# A two-helix minibinder against SirA, mutant by mutant

The target was the sporulation inhibitor of replication protein SirA from Bacillaceae, and the binder was a minibinder of 65 residues.

Target sequence: MRRYQVYWIAEEFAQHFYGRERMFHQLFNEMESSTGELHTIISKQVEYITRPIPYLPTRRFIQNELLSVQGSGWDDDRAMIQQESSGVSLELKERALTIHAWGLDESEYIFFEILRRHMGYLLAVDIQNERFGWLKPIKQRKFIY

Starting binder sequence: MSKKEKIKKLYEELIEKQEKLEEMKKEVAEKVNSPGDKKEFKKKFAKYFEKIMDLRAELVSALKK

Folding the sequences together gives this model.
Amino acid sequence: MRRYQVYWIAEEFAQHFYGRERMFHQLFNEMESSTGELHTIISKQVEYITRPIPYLPTRRFIQNELLSVQGSGWDDDRAMIQQESSGVSLELKERALTIHAWGLDESEYIFFEILRRHMGYLLAVDIQNERFGWLKPIKQRKFIY
Amino acid sequence: MSKKEKIKKLYEELIEKQEKLEEMKKEVAEKVNSPGDKKEFKKKFAKYFEKIMDLRAELVSALKK
């Protein structure tokens, strides 16, 4: 079972920390593992650097993309794609998208491809491992001197 | 300074800096109307946030000891 969290990083932070994305991974991992007052402090940091996922536009976009995908369906806030030996699910939450993938094929890339067509500044984080990446390349701004 | 006192001070400093960042964000939202000026302030907020991240790392390190 592979698990990813996808966060919508605010542009100023994505640009500022470009090339240092490990600190995002560390922050999100600490949020998941922390409790009490520490979790409250870390949660505020996450809220500051991320944006809420726009639920209705995002759900609508995914629904449209899945119309042509065999084995796809919805249950409440969760989309699922079941293939012969593999599968993937995506759950929409307020500030993150949670993706679970299983089986021999890397079915999670179906949702990664859909999501990067929808919006930029999405960072996928493998919570259990040190793996992370932008779903769409970050366009660096040109400095004018 | 004891470990317990250091941890207490780190919590207090983090809370204070996070509150200050929110105040600065609110002030810019109220006083600045130019998209270009807002973008410049957002860069400053990201730089200030690095200080908060450093303090968080120090706090996490202190809690492990």
């Amino acid at each position: 079972m592979r698990r990813y969290q996808v966060y919508w990083i605010a542009e100023e932070f994505a640009q500022h920390f470009y090339g240092r994305e490990r600190m995002f991974h560390q922050l999100f991992n600490e949020m998941e593992s922390s409790t009490g007052e520490l979790h409250t402090i870390i949660s505020k940091q996450v809220e500051y650097i991320t944006r809420p996922i726009p639920y209705l536009p995002t759900r609508r976009f995914i629904q449209n993309e899945l119309l042509s995908v065999q084995g796809s369906g919805w249950d409440d806030d969760r989309a699922m794609i079941q293939q012969e030996s593999s599968g993937v699910s995506l759950e929409l939450k307020e500030r993150a998208l949670t993706i679970h993938a299983w089986g021999l094929d890397e079915s999670e890339y179906i949702f990664f491809e859909i999501l990067r067509r929808h919006m930029g500044y999405l960072l996928a984080v493998d919570i259990q491992n040190e793996r992370f990446g932008w779903l769409k390349p970050i366009k660096q701004r040109k400095f004018i001197y | 300074m004891s470990k317990k006192e250091k941890i207490k001070k780190l919590y207090e400093e983090l809370i204070e800096k996070q509150e200050k960042l929110e105040e600065m964000k609110k002030e810019v939202a109220e006083k600045v109307n130019s998209p270009g000026d807002k973008k410049e302030f957002k860069k400053k907020f990201a730089k200030y946030f690095e200080k908060i991240m450093d303090l968080r790392a120090e706090l996490v390190s202190a809690l492990k000891k």

Everything said here about structure and binding was computed, not measured in a laboratory.

1. The first mutant carried two edits on the binder's second helix, K39Q and E50F. K39 had no lasting contact with the target. E50 was busier: it hydrogen-bonded to the target's H16, rested against F17 and formed a salt bridge with R20. The mutant was predicted to bind far more weakly, so the starting design remained the current lead. No reliable placement emerged for either new side chain. A plausible reason is that phenylalanine, having no charge, could not replace the glutamate's pairing with R20, though the two edits were never separated.

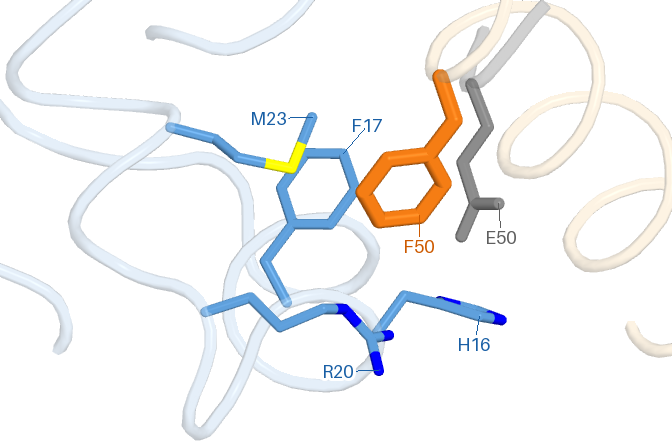
E50F in close-up, with the old side chain in gray, the new one in orange and the target's H16, F17, R20 and M23 in blue. The close-ups each come from a single predicted structure, whose polar contacts are dashed; a bond that most other predictions lack is treated as absent in the text.

2. Next came E22S on the first helix and F49W on the second. E22 only grazed the target's Y48, while F49 sat among F13, Q45, Y48 and I49. Predicted affinity decreased sharply, and the lead did not change. Yet the contacts looked healthy: S22 hydrogen-bonded to Y48, and W49 kept all of its predecessor's neighbors and added F17. Elsewhere, the binder's Q18 gained a hydrogen bond to the backbone of I41, and its F45 met F13. Those contacts do not explain the drop. Tryptophan's extra bulk may have strained a spot that phenylalanine already filled, but that is only an inference.

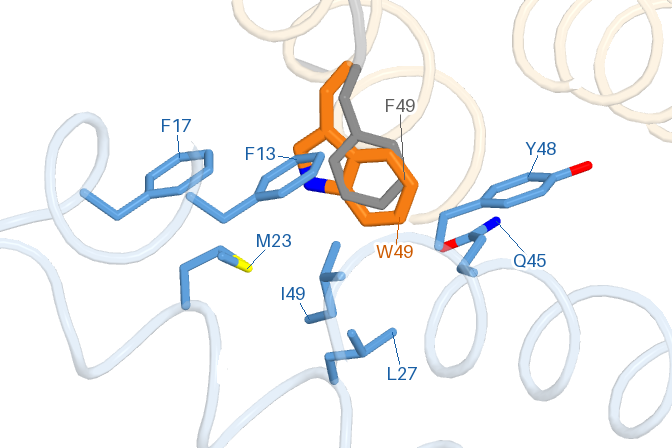
F49W in close-up, with the target's F13, F17, M23, L27, Q45, Y48 and I49.

3. The third mutant paired L14F, on the first helix, with L63F, near the end of the second. Both leucines sat at the margins of the interface, L14 lightly touching the target's I41 and Q45, and L63 lightly touching L38. The pair came out far behind in the prediction, and both edits were dropped. Neither phenylalanine could be placed with confidence, so there were no new contacts to read. The larger aromatic rings may have been too bulky for one or both sites; the result cannot say which.

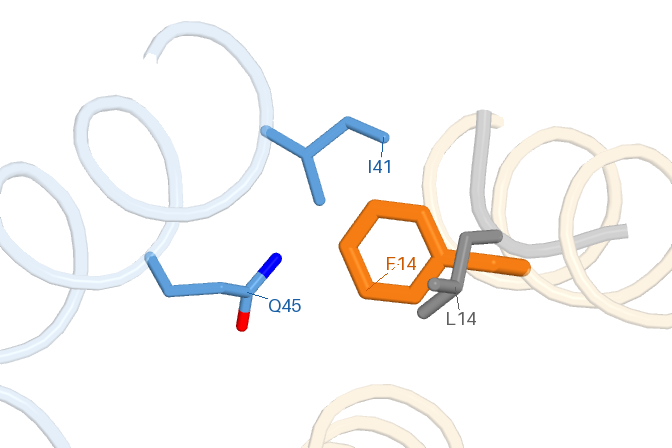
L14F in close-up, beside the target's I41 and Q45.

4. Then two more edits on the second helix, I52L and A57H. I52 lay against the target's Q45, and A57 had no steady partner. This mutant was predicted to bind more tightly than the starting design and became the current lead, carrying both edits forward. L52 now made a hydrogen bond to Q45 through its own backbone, and H57 reached Q26 and E30 with hydrogen bonds. Away from the edits, L14 settled on I41 and L63 on L38. The histidine probably helped by bringing a polar side chain to polar neighbors, where alanine had offered nothing, but the two edits share the credit.

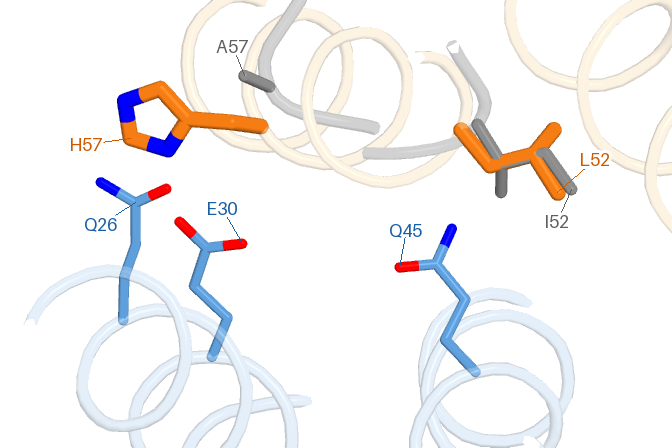
A57H and I52L in close-up, with the target's Q26, E30 and Q45.

5. Three edits followed: Q18G on the first helix, and E50Q and D54N on the second. Q18 hydrogen-bonded to the target's Q45 with its side chain and to Y48 with its backbone. E50 held H16, F17 and R20 as before, and D54 merely brushed M23. The mutant was expected to have greatly reduced affinity, and the lead stood. G18 lost its target contacts altogether. Q50 still reached H16, F17 and R20, but with a hydrogen bond to R20 in place of the salt bridge, while N54 behaved like D54. Contacts made by I15, L52 and H57 thinned as well. Losing the side chain at 18 and the charge at 50 could both have hurt.

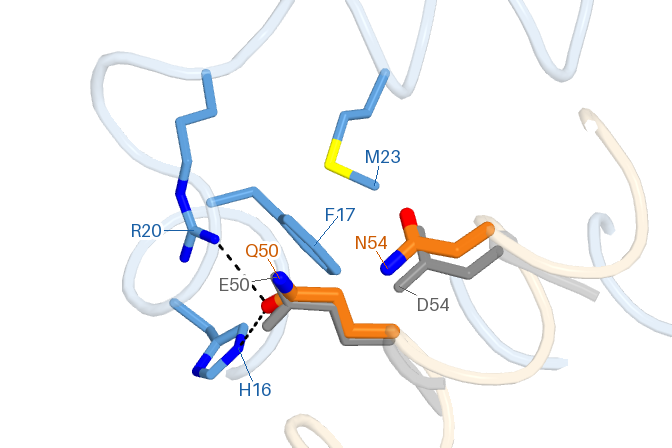
E50Q and D54N in close-up, with the target's H16, F17, R20 and M23.

6. The sixth mutant combined L14I with R56Q. L14 leaned on the target's I41. R56, on the second helix, touched L27, I42 and Q45, hydrogen-bonded to Q45 and formed a salt bridge with E30. Predicted affinity was essentially unchanged, and the lead was kept as it was. I14 stayed on I41, an unsurprising result for two greasy side chains of similar size. Q56 gave up the salt bridge and the contact with L27, but hydrogen-bonded to both E30 and Q45. Its polar side chain may have covered much of what the arginine did, although small gains and losses elsewhere blur the picture.

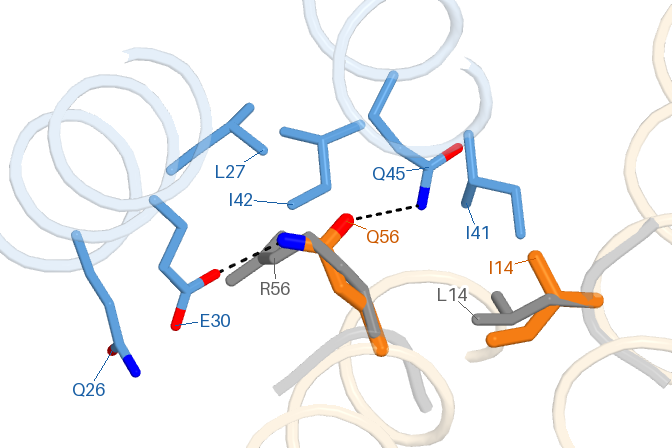
R56Q and L14I in close-up, with the target's Q26, L27, E30, I41, I42 and Q45.

7. R56Q returned, this time beside F49K. In the lead, F49 was still surrounded by the target's F13, Q45, Y48 and I49, and R56 still paired with E30. Binding was predicted to diminish greatly, and neither edit was carried forward. The model gave no trustworthy position for either side chain. Because R56Q had been tolerated alongside L14I, suspicion falls mainly on F49K: a charged lysine is a poor match for a largely aromatic and greasy setting. That remains an inference, since F49K was not tried alone.

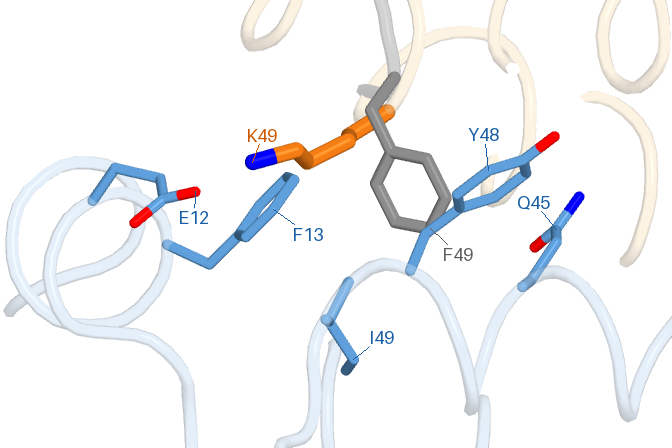
F49K in close-up, laid onto the earlier design's pose, with the target's E12, F13, Q45, Y48 and I49.

8. Another triple came next: Y11S on the first helix, with H57S and V60R on the second. Y11 rested on the target's E37 and I41, H57 hydrogen-bonded to Q26 and E30, and V60 touched E30 and L38. The mutant was predicted to bind far more weakly, leaving the lead in place. No dependable arrangement was found for any of the three. Serine is much smaller than tyrosine or histidine, so lost reach is one likely factor, but the blame cannot be divided among the edits.

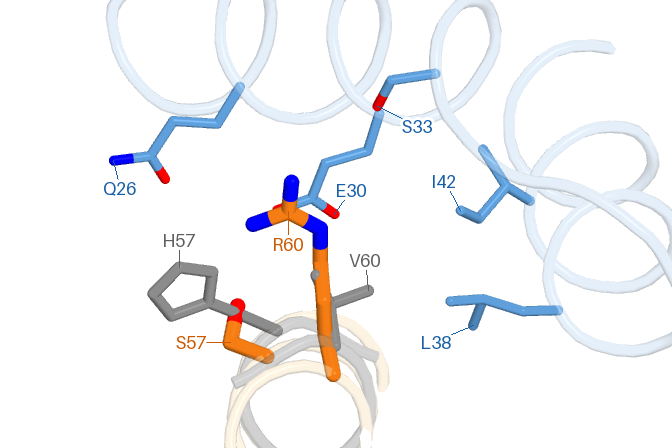
V60R and H57S in close-up, with the target's Q26, E30, S33, L38 and I42.

9. The ninth mutant carried F49Y and R56H, both on the second helix. F49 sat in the same setting of F13, Q45, Y48 and I49, and R56 joined E30, Q45, L27 and I42. It came out far behind in the prediction, and the lead was untouched. Neither new side chain had a believable pose. Tyrosine keeps the aromatic ring but adds a polar group, which may have been unwelcome in so snug a place; histidine is also shorter than arginine. The bundle does not reveal which mattered more.

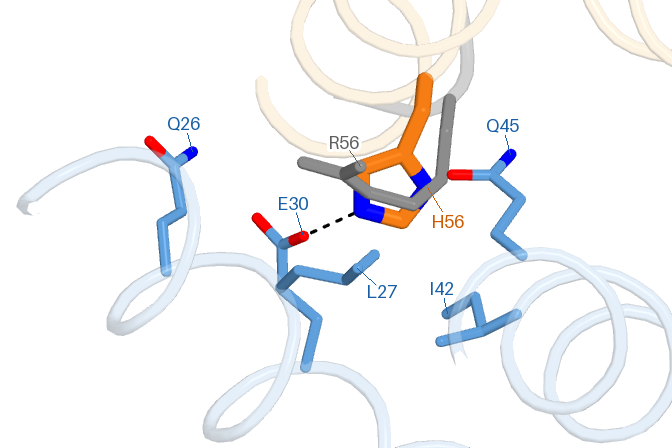
R56H in close-up, with the target's Q26, L27, E30, I42 and Q45.

10. Position 11 came up again, with Y11Q on the first helix and K65Q at the binder's tail. Y11 touched E37 and I41 on the target, whereas K65 touched nothing steadily. Predicted affinity increased, and the mutant became the current lead with both edits included. Q11 held the same two neighbors, and Q65 stayed free of the target. Around them, Q18 met Y48, K25 hydrogen-bonded to the backbone of Y48, and F49 reached F17, while H57 lost its bond to E30. Glutamine's uncharged polar side chain may suit a site shared by an acid and a greasy residue, though the contacts at 11 alone do not account for the gain.

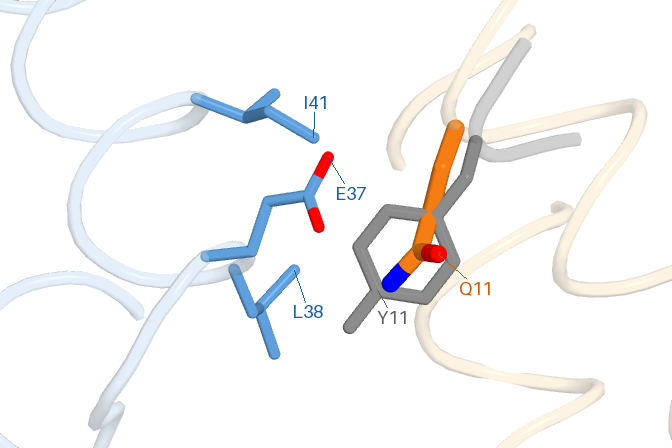
Y11Q in close-up, with the target's E37, L38 and I41.

11. This mutant bore L14N on the first helix, and A46V and Y48V on the second. L14 lay on the target's I41, A46 nestled against F13 and H16, and the binder's own Y48 had no steady target contact. The mutant was expected to have reduced affinity, and the lead was retained. N14 remained near I41, V46 added E12 to its neighbors, and V48 stayed idle. However, K25 lost its hydrogen bond to the target's Y48, and L52 lost its backbone bond to Q45. Polar asparagine is a weaker partner for isoleucine than leucine is, which may be part of the reason.

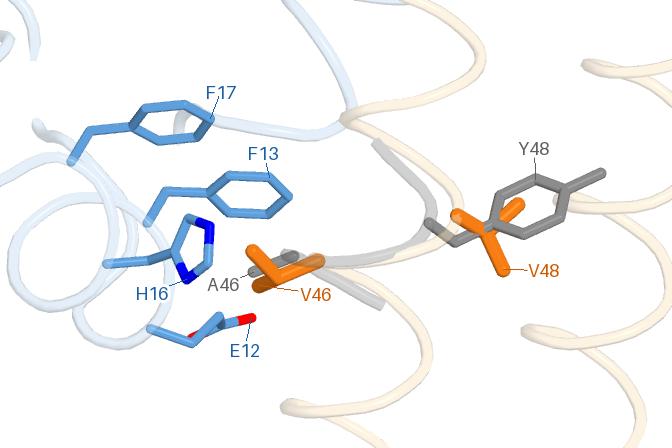
A46V and Y48V in close-up, with the target's E12, F13, H16 and F17.

12. Two charge edits followed, Q11E and E50K. Q11 rested on the target's E37 and I41, and E50 held H16, F17 and R20. Predicted affinity fell steeply, so both edits were discarded. No convincing pose survived for either residue. Here the charges offer a simple inference: E11 would bring a negative group towards the acidic E37, and K50 a positive one towards R20. Either repulsion, or both, could have been at work.

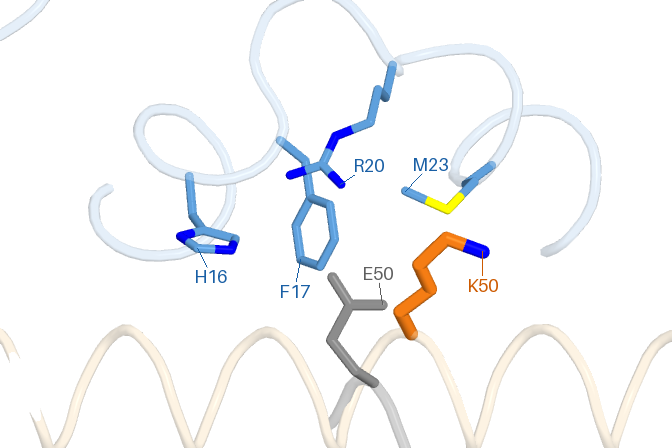
E50K in close-up, with the target's H16, F17, R20 and M23.

13. The next mutant had E22I, K42E and E50W. In the lead, E22 formed a salt bridge with the target's K44 and lay against Y48, K42 touched the target's E12, and E50 kept its salt bridge with R20. Binding was predicted to diminish greatly, and the lead stayed put. All three replacements lacked a reliable placement. Each edit removed or reversed a charge facing an opposite one on the target, so poorer charge matching is the likely common thread, without showing which loss weighed most.

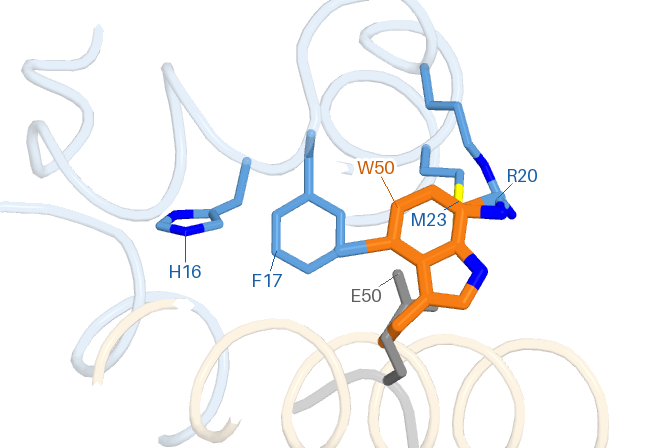
E50W in close-up, with the target's H16, F17, R20 and M23.

14. Then came K25R on the first helix, with L52K and M53L on the second. K25 hydrogen-bonded to the backbone of the target's Y48. L52 touched Y48 and bonded to Q45 through its backbone, and M53 sat against F17 and M23. The mutant was predicted to bind far more weakly, and nothing was carried forward. The new side chains could not be positioned with confidence. L52K was the sharpest change in character, swapping a greasy residue for a charged one, and may have contributed; the two milder edits cannot be cleared.

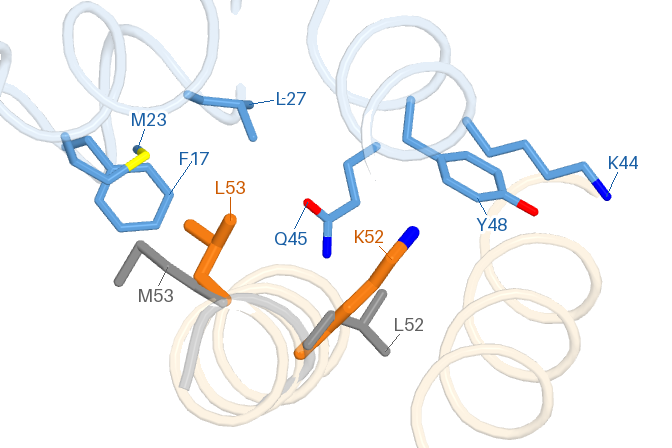
M53L and L52K in close-up, with the target's F17, M23, L27, K44, Q45 and Y48.

15. The fifteenth mutant joined L21Y and E23K on the first helix to F45R on the second. L21 leaned on the target's Y48, E23 had no steady partner, and F45 skimmed F13. This one came out ahead in the prediction and became the current lead, all three edits included. Y21 kept its place on Y48, K23 remained without a partner, and R45 shifted its light touch to the target's E12. E22 gained a hydrogen bond to Y48, while K25 lost its own. An aromatic side chain facing Y48 may have helped, but no single edit can claim the improvement.

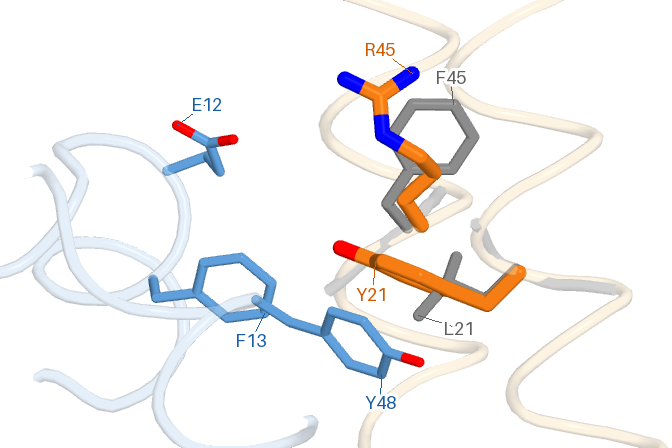
L21Y and F45R in close-up, with the target's E12, F13 and Y48.

16. K25M and K51I were tried together next. In this lead, neither lysine, one on each helix, had a steady contact with the target. Predicted affinity decreased, and both lysines were kept. M25 and I51 made no steady contacts either. R45 gained a salt bridge with the target's E12 and a contact with F13, while A46 lost F13. These shifts do not explain the decline; perhaps exchanging two charged side chains for greasy ones away from the target was itself unhelpful.

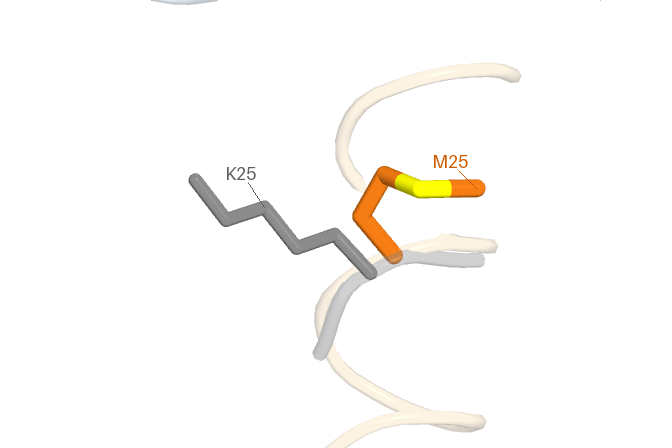
K25M in close-up, with no target residue near enough to be drawn.

17. A46V came back, now with M24E on the first helix. M24 had no steady target contact, and A46 again sat on F13 and H16. The mutant was predicted to bind more weakly, and the lead held. E24 stayed clear of the target, and V46 once more added E12. Some new contacts appeared, including salt bridges from K42 to the target's E11 and from R45 to its E12. Against them, E22 lost its links to K44 and Y48, and E50 lost F17. Those losses may have outweighed the gains.

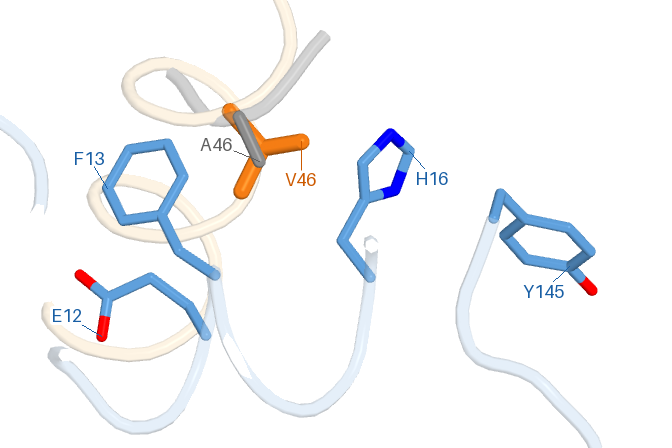
A46V in close-up, with the target's E12, F13, H16 and Y145.

18. The final mutant held E12S, on the binder's first helix, and V60I, on its second. The binder's E12 had no steady target contact, and V60 only skimmed the target's E30 and L38. The prediction put it level with the lead, which was therefore left unchanged. S12 was as detached as its predecessor, and I60 lay more firmly on E30 and L38. Slightly more greasy surface there evidently brought no clear predicted benefit.

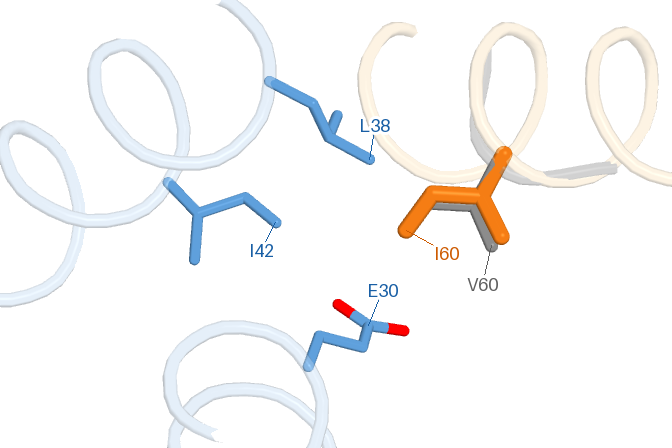
V60I in close-up, with the target's E30, L38 and I42.

The best design overall was therefore the lead from the fifteenth mutant. Relative to the start it carried Y11Q, L21Y, E23K, F45R, I52L, A57H and K65Q, and it was predicted to bind far more tightly.

Final binder sequence: MSKKEKIKKLQEELIEKQEKYEKMKKEVAEKVNSPGDKKEFKKKRAKYFEKLMDLRHELVSALKQ

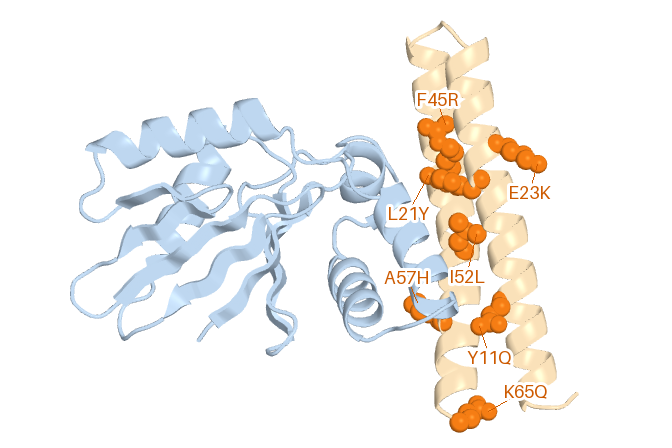
The whole final complex, with the target in pale blue, the binder in pale orange, and the side chains that differ from the start as orange spheres.

What did this target seem to want? On the binder's second helix, the predictions favored a negative charge at 50, facing R20 and H16: phenylalanine, glutamine, lysine and tryptophan all appeared in mutants with large predicted losses, though always in company. They favored phenylalanine at 49, among F13, F17, Q45, Y48 and I49, over tryptophan, tyrosine or lysine, with the same caution. Position 56 suited arginine, near E30 and Q45, but glutamine was tolerated once. Leucine at 52 accompanied a gain, and lysine there a large loss. Small alanine at 46 looked safer than valine, which was present in two losing mutants.

On the first helix, an uncharged polar glutamine at 11 was favored near E37 and I41, and a greasy leucine or isoleucine at 14. Q18 spanned I41, Q45 and Y48, and was worth keeping. Tyrosine at 21 joined a winning set against Y48, and glutamate at 22 matched K44. H57 entered with a gain, yet its early contacts were not a feature of the final interface, so its role stayed uncertain.

The broad advice the predictions favor is to match charges at R20, E30 and K44, keep the aromatic fit around F13 and Y48, and avoid placing like charges together or forcing bulk into filled sites. Added contacts alone were not a dependable guide: several mutants gained them and still fell behind.